# Side-chain swaps in an antibody Fv against ArcA

The target was the response regulatory domain of the aerobic respiration control protein ArcA from Escherichia coli.

Target sequence: HILIVEDELVTRNTLKSIFEAEGYDVFEATDGAEMHQILSEYDINLVIMDINLPGKNGLLLARELREQANVALMFLTGRDNEVDKILGLEIGADDYITKPFNPRELTIRARNLL

Starting Fv, numbered sequentially along each chain: VH: EVQLVESGGGLVQPGGSLKLSCAASGFTLSDYWMNWVRQAPGKGLEWVARILRKTNNYDTYYADSVKDRFTISRDDSKNTAYLQMNNLKTEDTAVYYCARFNLKGEVGFDYWGQGTLVTVSS VL: QTVVTQEPSLTVSPGGTVTLTCGSSTGAIPSGRRINWVQQKPGQAPRGLIGSTSSRLSGTPARFSGSLLGGKAALTLSGVQPEDEAEYYCLLLYFKGDVFGGGTKLTVL

Computed backbone of the complex, before any changes:
């Protein structure tokens, strides 16, 4: 069970399609409130989260995730953003991937976390 | 040891009000979502209300049967949750339990109080 | 509104095996949907048994196991003890309002 936290529709649908083609059950959230709702209702093994979400910063949401749920976490980051990578490691993300992402790299990294 | 102790129940006439308290010990309330669940005499459990924690803006949710009449709240500095019940009806007669909702590891209702009886009768 | 349905009562002999079921009026319970099981002995407060469909909560004996079978949640007791006589509630976890089943009264004879 994979939860995608991404506000941008095209990116969210692309991620969903990639993981559904690999046989995963995929859940979607556009913000932190929807993320918490899904985490309370469903067993989620991996959260894929865009750092740049409307409202709360994705790094702040990841900190909240670490307090409330025991799941693997992968960040989607902007192109070679070293500040975001360092902050992600400080919060304790398990992996990250840079946009635009390679679908095969994405699925391999996700599988390694599962 | 984790404990939840409800208080404030009693006999009240229809249309009256009561405020229930749930005192927590053995854990930090601010880390958890808190709920009220009730059980009418001889009946099953019914979820009543939920309050989230500070990082979720203390958002609240209610069963339709109590919406606009009941208000759940919390005071994390006192390690206590509350249920304000207004415009009480005879069908609100029940034992009221507070329950801790755990989001880490074993997600769900893990600890319950002993309950406080509310009787709404003419 | 969602209704959660459980057997009203079941009977099992000591040492036997029994399975309690929990169904939803909205259809088959999807894989991954969080289900809790709660035990209530006569005259006592409820006690959490199973979190997240199959995860035993602290203090839950190993003879209790939770699962999802054929679109219904299931609580299986293997090697039932006399102290397991109680009412068992399942609930579907909904963010905006949890739904309890009507409860199953388990008698150990």
């Amino acid at each position: 069970h994979i939860l995608i936290v991404e506000d941008e529709l095209v990116t969210r649908n692309t991620l969903k399609s990639i993981f559904e083609a690999e046989g995963y059950d995929v859940f979607e959230a556009t913000d932190g409130a929807e993320m918490h709702q899904i985490l309370s209702e469903y067993d989620i093994n991996l959260v894929i989260m865009d750092i740049n979400l409307p409202g709360k910063n994705g790094l702040l949401l990841a900190r909240e995730l670490r307090e409330q749920a025991n799941v693997a976490l992968m960040f989607l980051t902007g192109r070679d953003n070293e500040v975001d990578k360092i902050l992600g490691l400080e919060i304790g993300a398990d992996d990250y991937i840079t946009k635009p992402f390679n679908p095969r790299e994405l699925t391999i990294r996700a599988r390694n976390l599962l | 040891e984790v404990q939840l102790v409800e208080s404030g129940g009693g006999l009240v006439q229809p249309g009256g009000s009561l405020k229930l308290s749930c005192a927590a010990s053995g854990f930090t309330l601010s880390d958890y979502w808190m709920n009220w669940v009730r059980q009418a005499p001889g009946k099953g459990l019914e979820w009543v209300a939920r309050i989230l924690r500070k990082t979720n803006n203390y958002d609240t949710y209610y069963a339709d049967s109590v919406k606009d009449r009941f208000t759940i709240s919390r005071d994390d500095s006192k390690n206590t949750a509350y249920l304000q019940m207004n415009n009480l009806k005879t069908e609100d007669t029940a034992v009221y339990y507070c329950a801790r909702f755990n989001l880490k590891g074993e997600v769900g209702f893990d600890y319950w109080g002993q309950g406080t009886l509310v009787t709404v009768s003419s | 509104q969602t209704v959660v349905t459980q057997e009203p009562s079941l009977t099992v002999s000591p040492g036997g095996t029994v399975t309690l079921t929990c169904g939803s009026s909205t259809g088959a319970i999807p894989s991954g949907r969080r289900i809790n099981w709660v035990q209530q002995k006569p005259g006592q407060a409820p006690r959490g048994l199973i979190g997240s469909t199959s995860s035993r909560l602290s203090g839950t004996p190993a003879r209790f196991s939770g699962s999802l079978l054929g679109g219904k949640a299931a609580l299986t007791l293997s090697g039932v003890q006399p102290e397991d006589e109680a009412e068992y509630y399942c609930l579907l976890l909904y963010f905006k309002g949890d739904v309890f089943g009507g409860g199953t009264k388990l008698t150990v004879l």

All structures and outcomes here came from computational prediction, and no affinity was measured.

## Step 1: heavy-chain N56T/K104L, light-chain S52Y/F95N

These four swaps left predicted binding about level with the starting design, which was retained.

The Fv nevertheless docked differently. Heavy-chain K104 had rested against target E67 and Q68, and light-chain F95 against target Q37 and E41. Now heavy-chain T56 and L104 met target E90 and R63, respectively. Light-chain Y52 lay against target N57, L59 and D84, while light-chain N95 engaged target E82, V83 and I86.

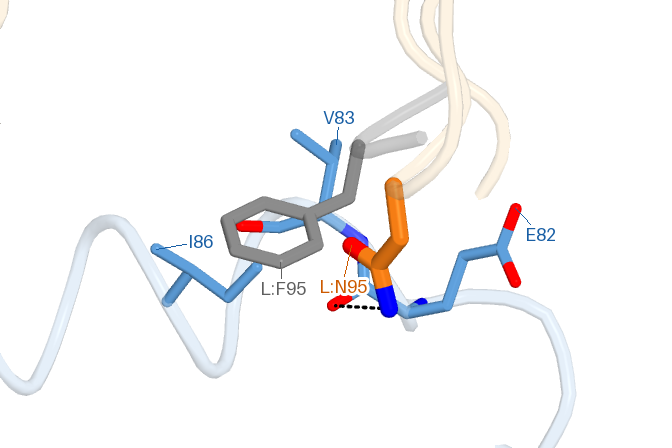
Light-chain F95N near target E82, V83 and I86, with the old binder laid onto the new pose, the old side chain gray, the new one orange and target residues blue. Here and below, any dashes link polar atoms that lie close in one sampled model; some don't hold up in repeat predictions, and the text doesn't count them.

## Step 2: heavy-chain W33Q, light-chain G32H

When this pair entered the starting design, predicted binding weakened sharply.

Heavy-chain W33 had packed against target S40, and light-chain G32 had shared a backbone hydrogen bond with target D43. The variant could not be placed reliably. Losing the broad indole ring or crowding a position suited to glycine could each have been responsible.

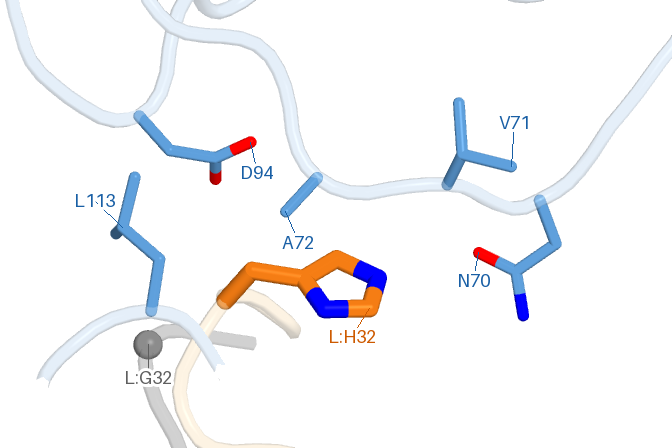
Light-chain G32H with target N70, V71, A72, D94 and L113, the old binder overlaid on the new pose.

## Step 3: heavy-chain R53H, light-chain F95Y

This variant gained predicted affinity and became the best design so far.

Heavy-chain R53 had formed a salt bridge with target E67, whereas H53 hydrogen-bonded to target Q68. Light-chain Y95 kept the backbone hydrogen bond to target E41 and leaned on the target helix at H36 and Q37. Elsewhere, heavy-chain K104 gained contacts with target R66 and A69, while light-chain R33 lost its salt bridge to target E41. Neither swap could be credited alone.

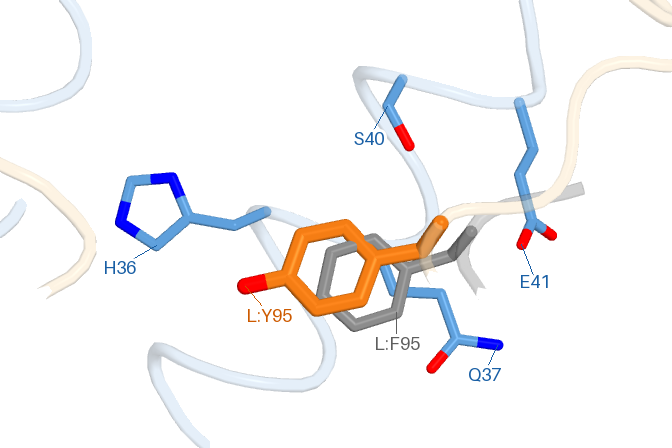
Light-chain F95Y beside target H36, Q37, S40 and E41.

## Step 4: light-chain R34Y

The effect of light-chain R34Y on computed binding was strongly detrimental.

The arginine had hydrogen-bonded to the backbone of target L39 and Y42, paired its own backbone with that of target E41, and lain along target E41 to D43. With tyrosine, no dependable pose emerged. A guanidinium group can serve several backbone carbonyls at once, which a single hydroxyl probably could not imitate.

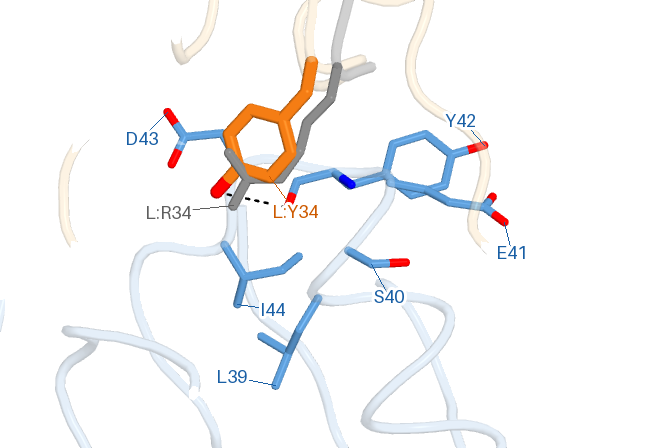
Light-chain R34Y beside target L39 through I44.

## Step 5: light-chain R33F/I35V

With these swaps, the binder was expected to bind far less readily than the best design so far.

Light-chain R33 had hydrogen-bonded to the target E41 backbone and rested on target Y42, while light-chain I35 had no lasting target contact. Phenylalanine could not supply that side-chain hydrogen bond, but the variant's placement was too uncertain to establish a cause.

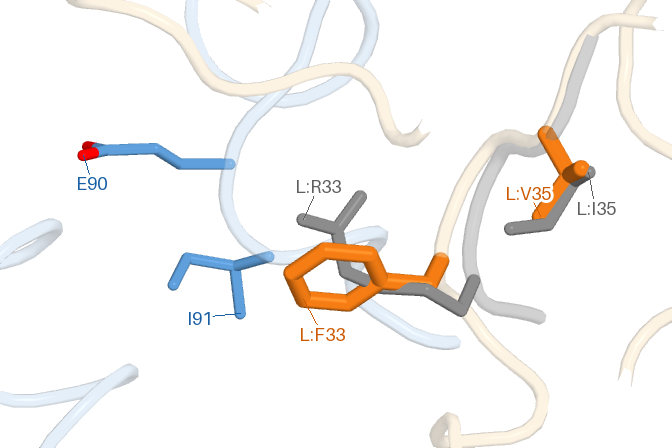
Light-chain R33F/I35V with target E90 and I91, the old binder overlaid on the new pose.

## Step 6: heavy-chain N56L, light-chain R33F/I35V/D98S

Modelling suggested that these swaps slightly enhanced recognition of the target, and all four were carried forward.

Heavy-chain N56 had hydrogen-bonded to target Q68, whereas L56 made nonpolar contact with target A33 and H36. Light-chain F33 lay against target E41 and Y42. Light-chain positions 35 and 98 had no persistent target contact before or after.

Because light-chain R33F/I35V had fared badly in step 5, heavy-chain N56L, light-chain D98S or both apparently compensated. The leucine's new packing was a plausible but unisolated reason.

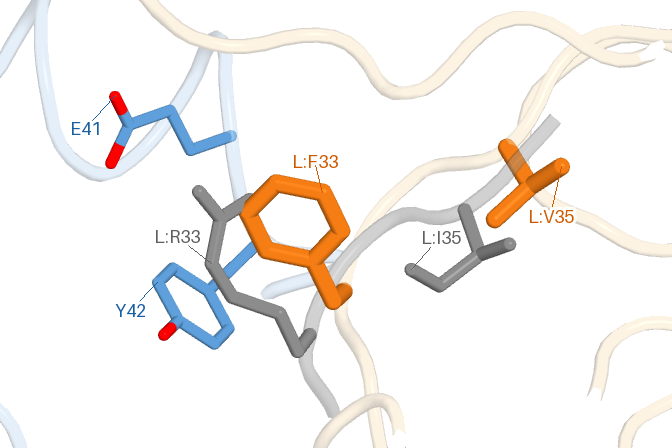
Light-chain R33F/I35V beside target E41 and Y42.

## Step 7: heavy-chain H53K, light-chain S52R/Y94A/Y95S

These swaps sent predicted binding far below that of the best design so far.

No convincing complex was obtained. Previously, heavy-chain H53 had hydrogen-bonded to target E64, and light-chain S52 and Y94 had only grazed target D43 and E41. Light-chain Y95 had covered target Q37 and E41, so the loss of its ring was one likely contributor.

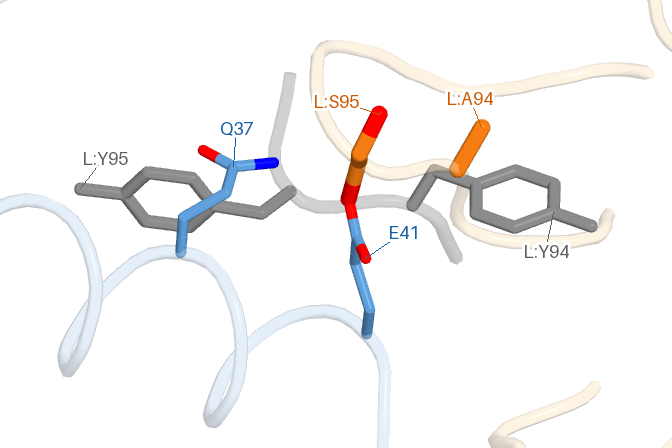
Light-chain Y94A/Y95S with target Q37 and E41, the old binder overlaid on the new pose.

## Step 8: light-chain F33W/R34M

When this pair was introduced into the best design so far, modelled binding was greatly weakened.

Both original residues had pressed against target E41 and Y42, and the variant found no reliable pose. Methionine, though long and flexible, cannot donate arginine's side-chain hydrogen bonds. This fitted step 4, although the bulkier tryptophan may also have interfered.

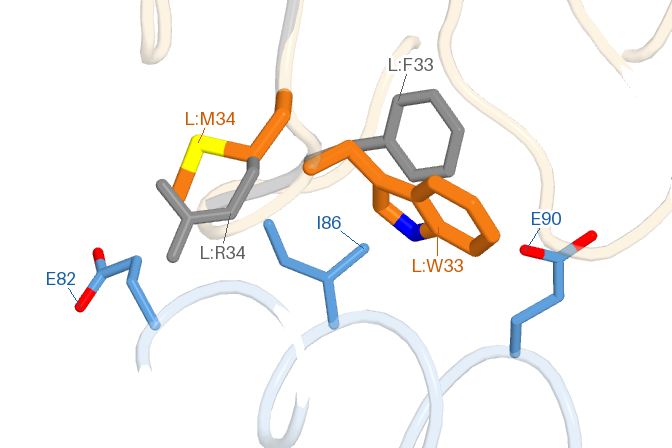
Light-chain F33W/R34M with target E82, I86 and E90, the old binder overlaid on the new pose.

## Step 9: heavy-chain H53K

The heavy-chain H53K variant gained a little predicted affinity and became the best design so far.

The histidine's hydrogen bond to target E64 disappeared, and the lysine only brushed target E67 and Q68, so local contacts did not explain the gain. A positive charge near these glutamates may have helped. Other heavy-chain contacts were also lost, but light-chain R34 added a hydrogen bond to the target S40 backbone and light-chain Y95 reached target H36. The result suggested that the light-chain swaps lay behind the drop in step 7.

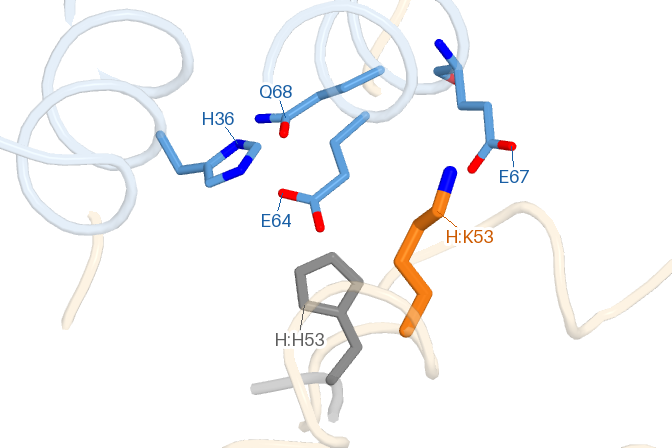
Heavy-chain H53K with target H36, E64, E67 and Q68.

## Step 10: heavy-chain L56F/L103D, light-chain G32L/Y94A

The computed effect of these swaps on binding was severely unfavorable.

Heavy-chain L56 had rested on target H36, and light-chain G32 had bonded to the target D43 backbone. Heavy-chain L103 and light-chain Y94 had made only marginal contact. As in step 2, a variant lacking the glycine could not be docked with confidence, hinting that this loop needed it, though other swaps were present both times.

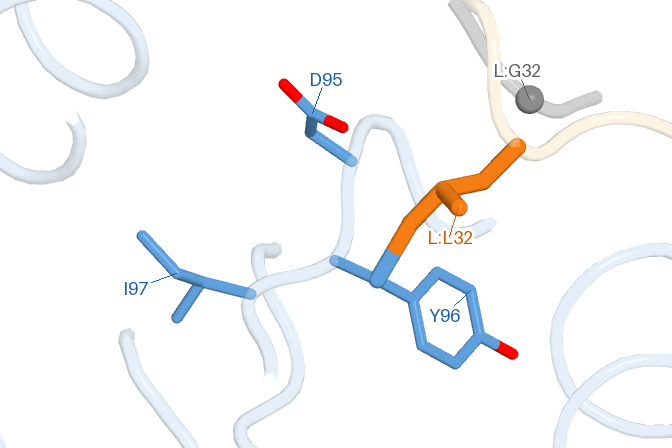
Light-chain G32L with target D95, Y96 and I97, the old binder overlaid on the new pose.

## Step 11: light-chain Y95F

Carrying light-chain Y95F, the binder was predicted to bind much as before, and tyrosine was retained.

Phenylalanine lost contact with target H36 but preserved the packing against target Q37 and E41 and the backbone hydrogen bond to E41. The hydroxyl therefore seemed dispensable in this background.

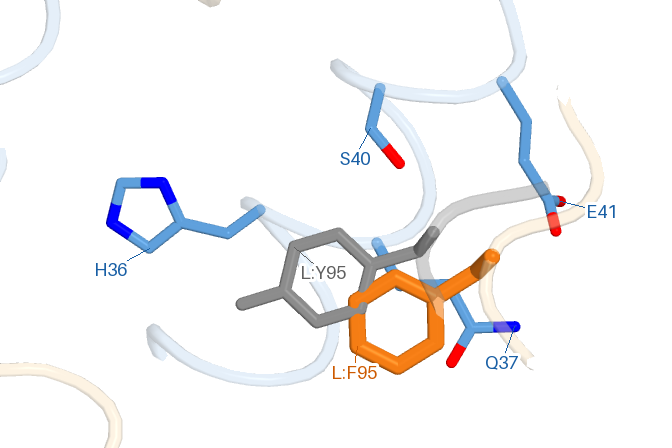
Light-chain Y95F beside target H36, Q37, S40 and E41.

## Step 12: heavy-chain L103D/K104F, light-chain F33R/Y95I

The model suggested that this combination greatly hindered recognition of the target.

Heavy-chain K104 had lain against target E67, whereas F104 spread across target H36, L39, E64, L65 and Q68. Heavy-chain D103 bonded through its backbone to target Q68, and light-chain R33 formed a salt bridge with target E41. These added contacts did not account for the decline. Possible costs were an unfavorable charge change near target E64 and E67, and light-chain I95 packing only against target Q37.

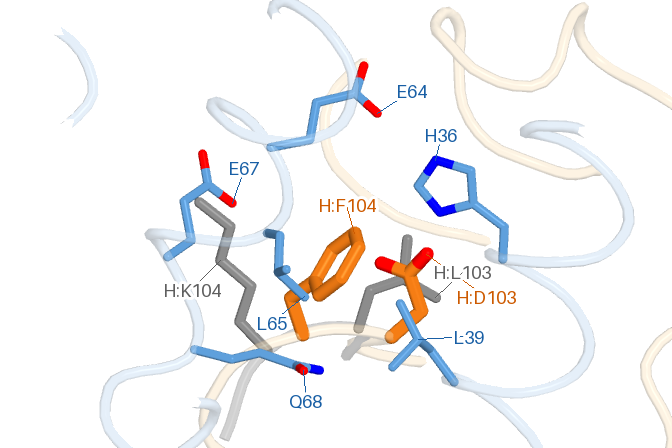
Heavy-chain L103D/K104F with target H36, L39, E64, L65, E67 and Q68, the old binder overlaid on the new pose.

## Step 13: heavy-chain K53S/L56N, light-chain F33R/Y95F

These swaps brought predicted binding down steeply from the best design so far.

Heavy-chain S53 hydrogen-bonded to target Q68, and light-chain R33 to the target E41 backbone, but heavy-chain N56 merely skimmed target H36, where leucine had packed. Light-chain F95 still met target H36 and Q37. Since that swap had been neutral alone, the other three, which undid changes from steps 6 and 9, were likelier causes.

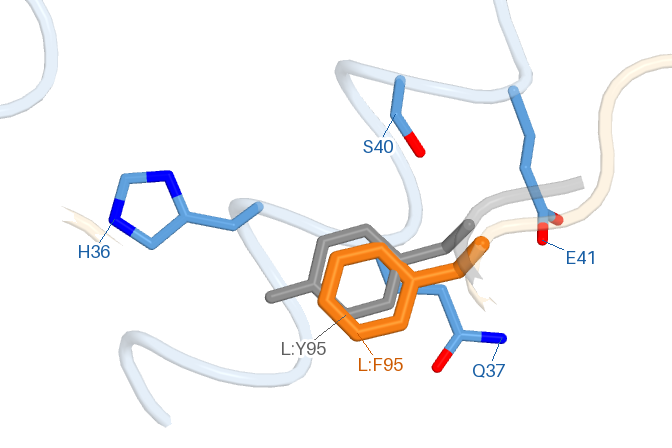
Light-chain Y95F with target H36, Q37, S40 and E41.

## Step 14: heavy-chain L103D, light-chain Y95G

The effect of this pair on predicted binding was highly detrimental.

Light-chain G95 kept the backbone hydrogen bond to target E41 but lost all the ring's packing, suggesting that the bond alone was insufficient. Heavy-chain D103 sat against target Q68, where its charge may have been unwelcome beside target E67. The two effects were not separated.

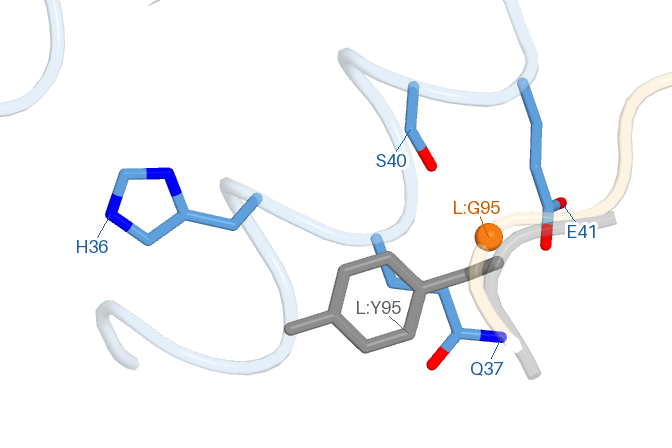
Light-chain Y95G beside target H36, Q37, S40 and E41.

## Final design and target preferences

The best design overall came from step 9 and carried heavy-chain R53K/N56L and light-chain R33F/I35V/F95Y/D98S. Its predicted binding was far better than the starting design's, with moderate confidence in the modelled interface.

Final Fv: VH: EVQLVESGGGLVQPGGSLKLSCAASGFTLSDYWMNWVRQAPGKGLEWVARILKKTLNYDTYYADSVKDRFTISRDDSKNTAYLQMNNLKTEDTAVYYCARFNLKGEVGFDYWGQGTLVTVSS VL: QTVVTQEPSLTVSPGGTVTLTCGSSTGAIPSGFRVNWVQQKPGQAPRGLIGSTSSRLSGTPARFSGSLLGGKAALTLSGVQPEDEAEYYCLLLYYKGSVFGGGTKLTVL

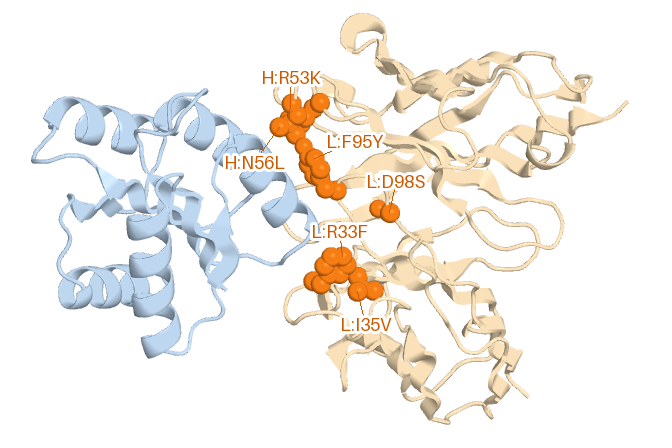
The final complex, with the target pale blue, the binder pale orange and side chains that differ from the start as orange spheres.

The predictions favored a light-chain grip on target L39 to D43, largely through the target's backbone. Light-chain R34, a multiple hydrogen-bond donor, was the clearest requirement, and glycine appeared preferable at light-chain 32. An aromatic ring at light-chain 95, either tyrosine or phenylalanine, suited the target helix around Q37 and E41. Light-chain F33 fitted against target Y42, but only with accompanying swaps.

On the heavy chain, the favored design placed W33 against target S40, a nonpolar L56 against target H36, and lysines at 53 and 104 near target E67. The predictions argued against replacing light-chain R34. On evidence from combined swaps only, they also disfavored bulk at light-chain 32, nonaromatic residues at light-chain 95 in this pose, and aspartate at heavy-chain 103.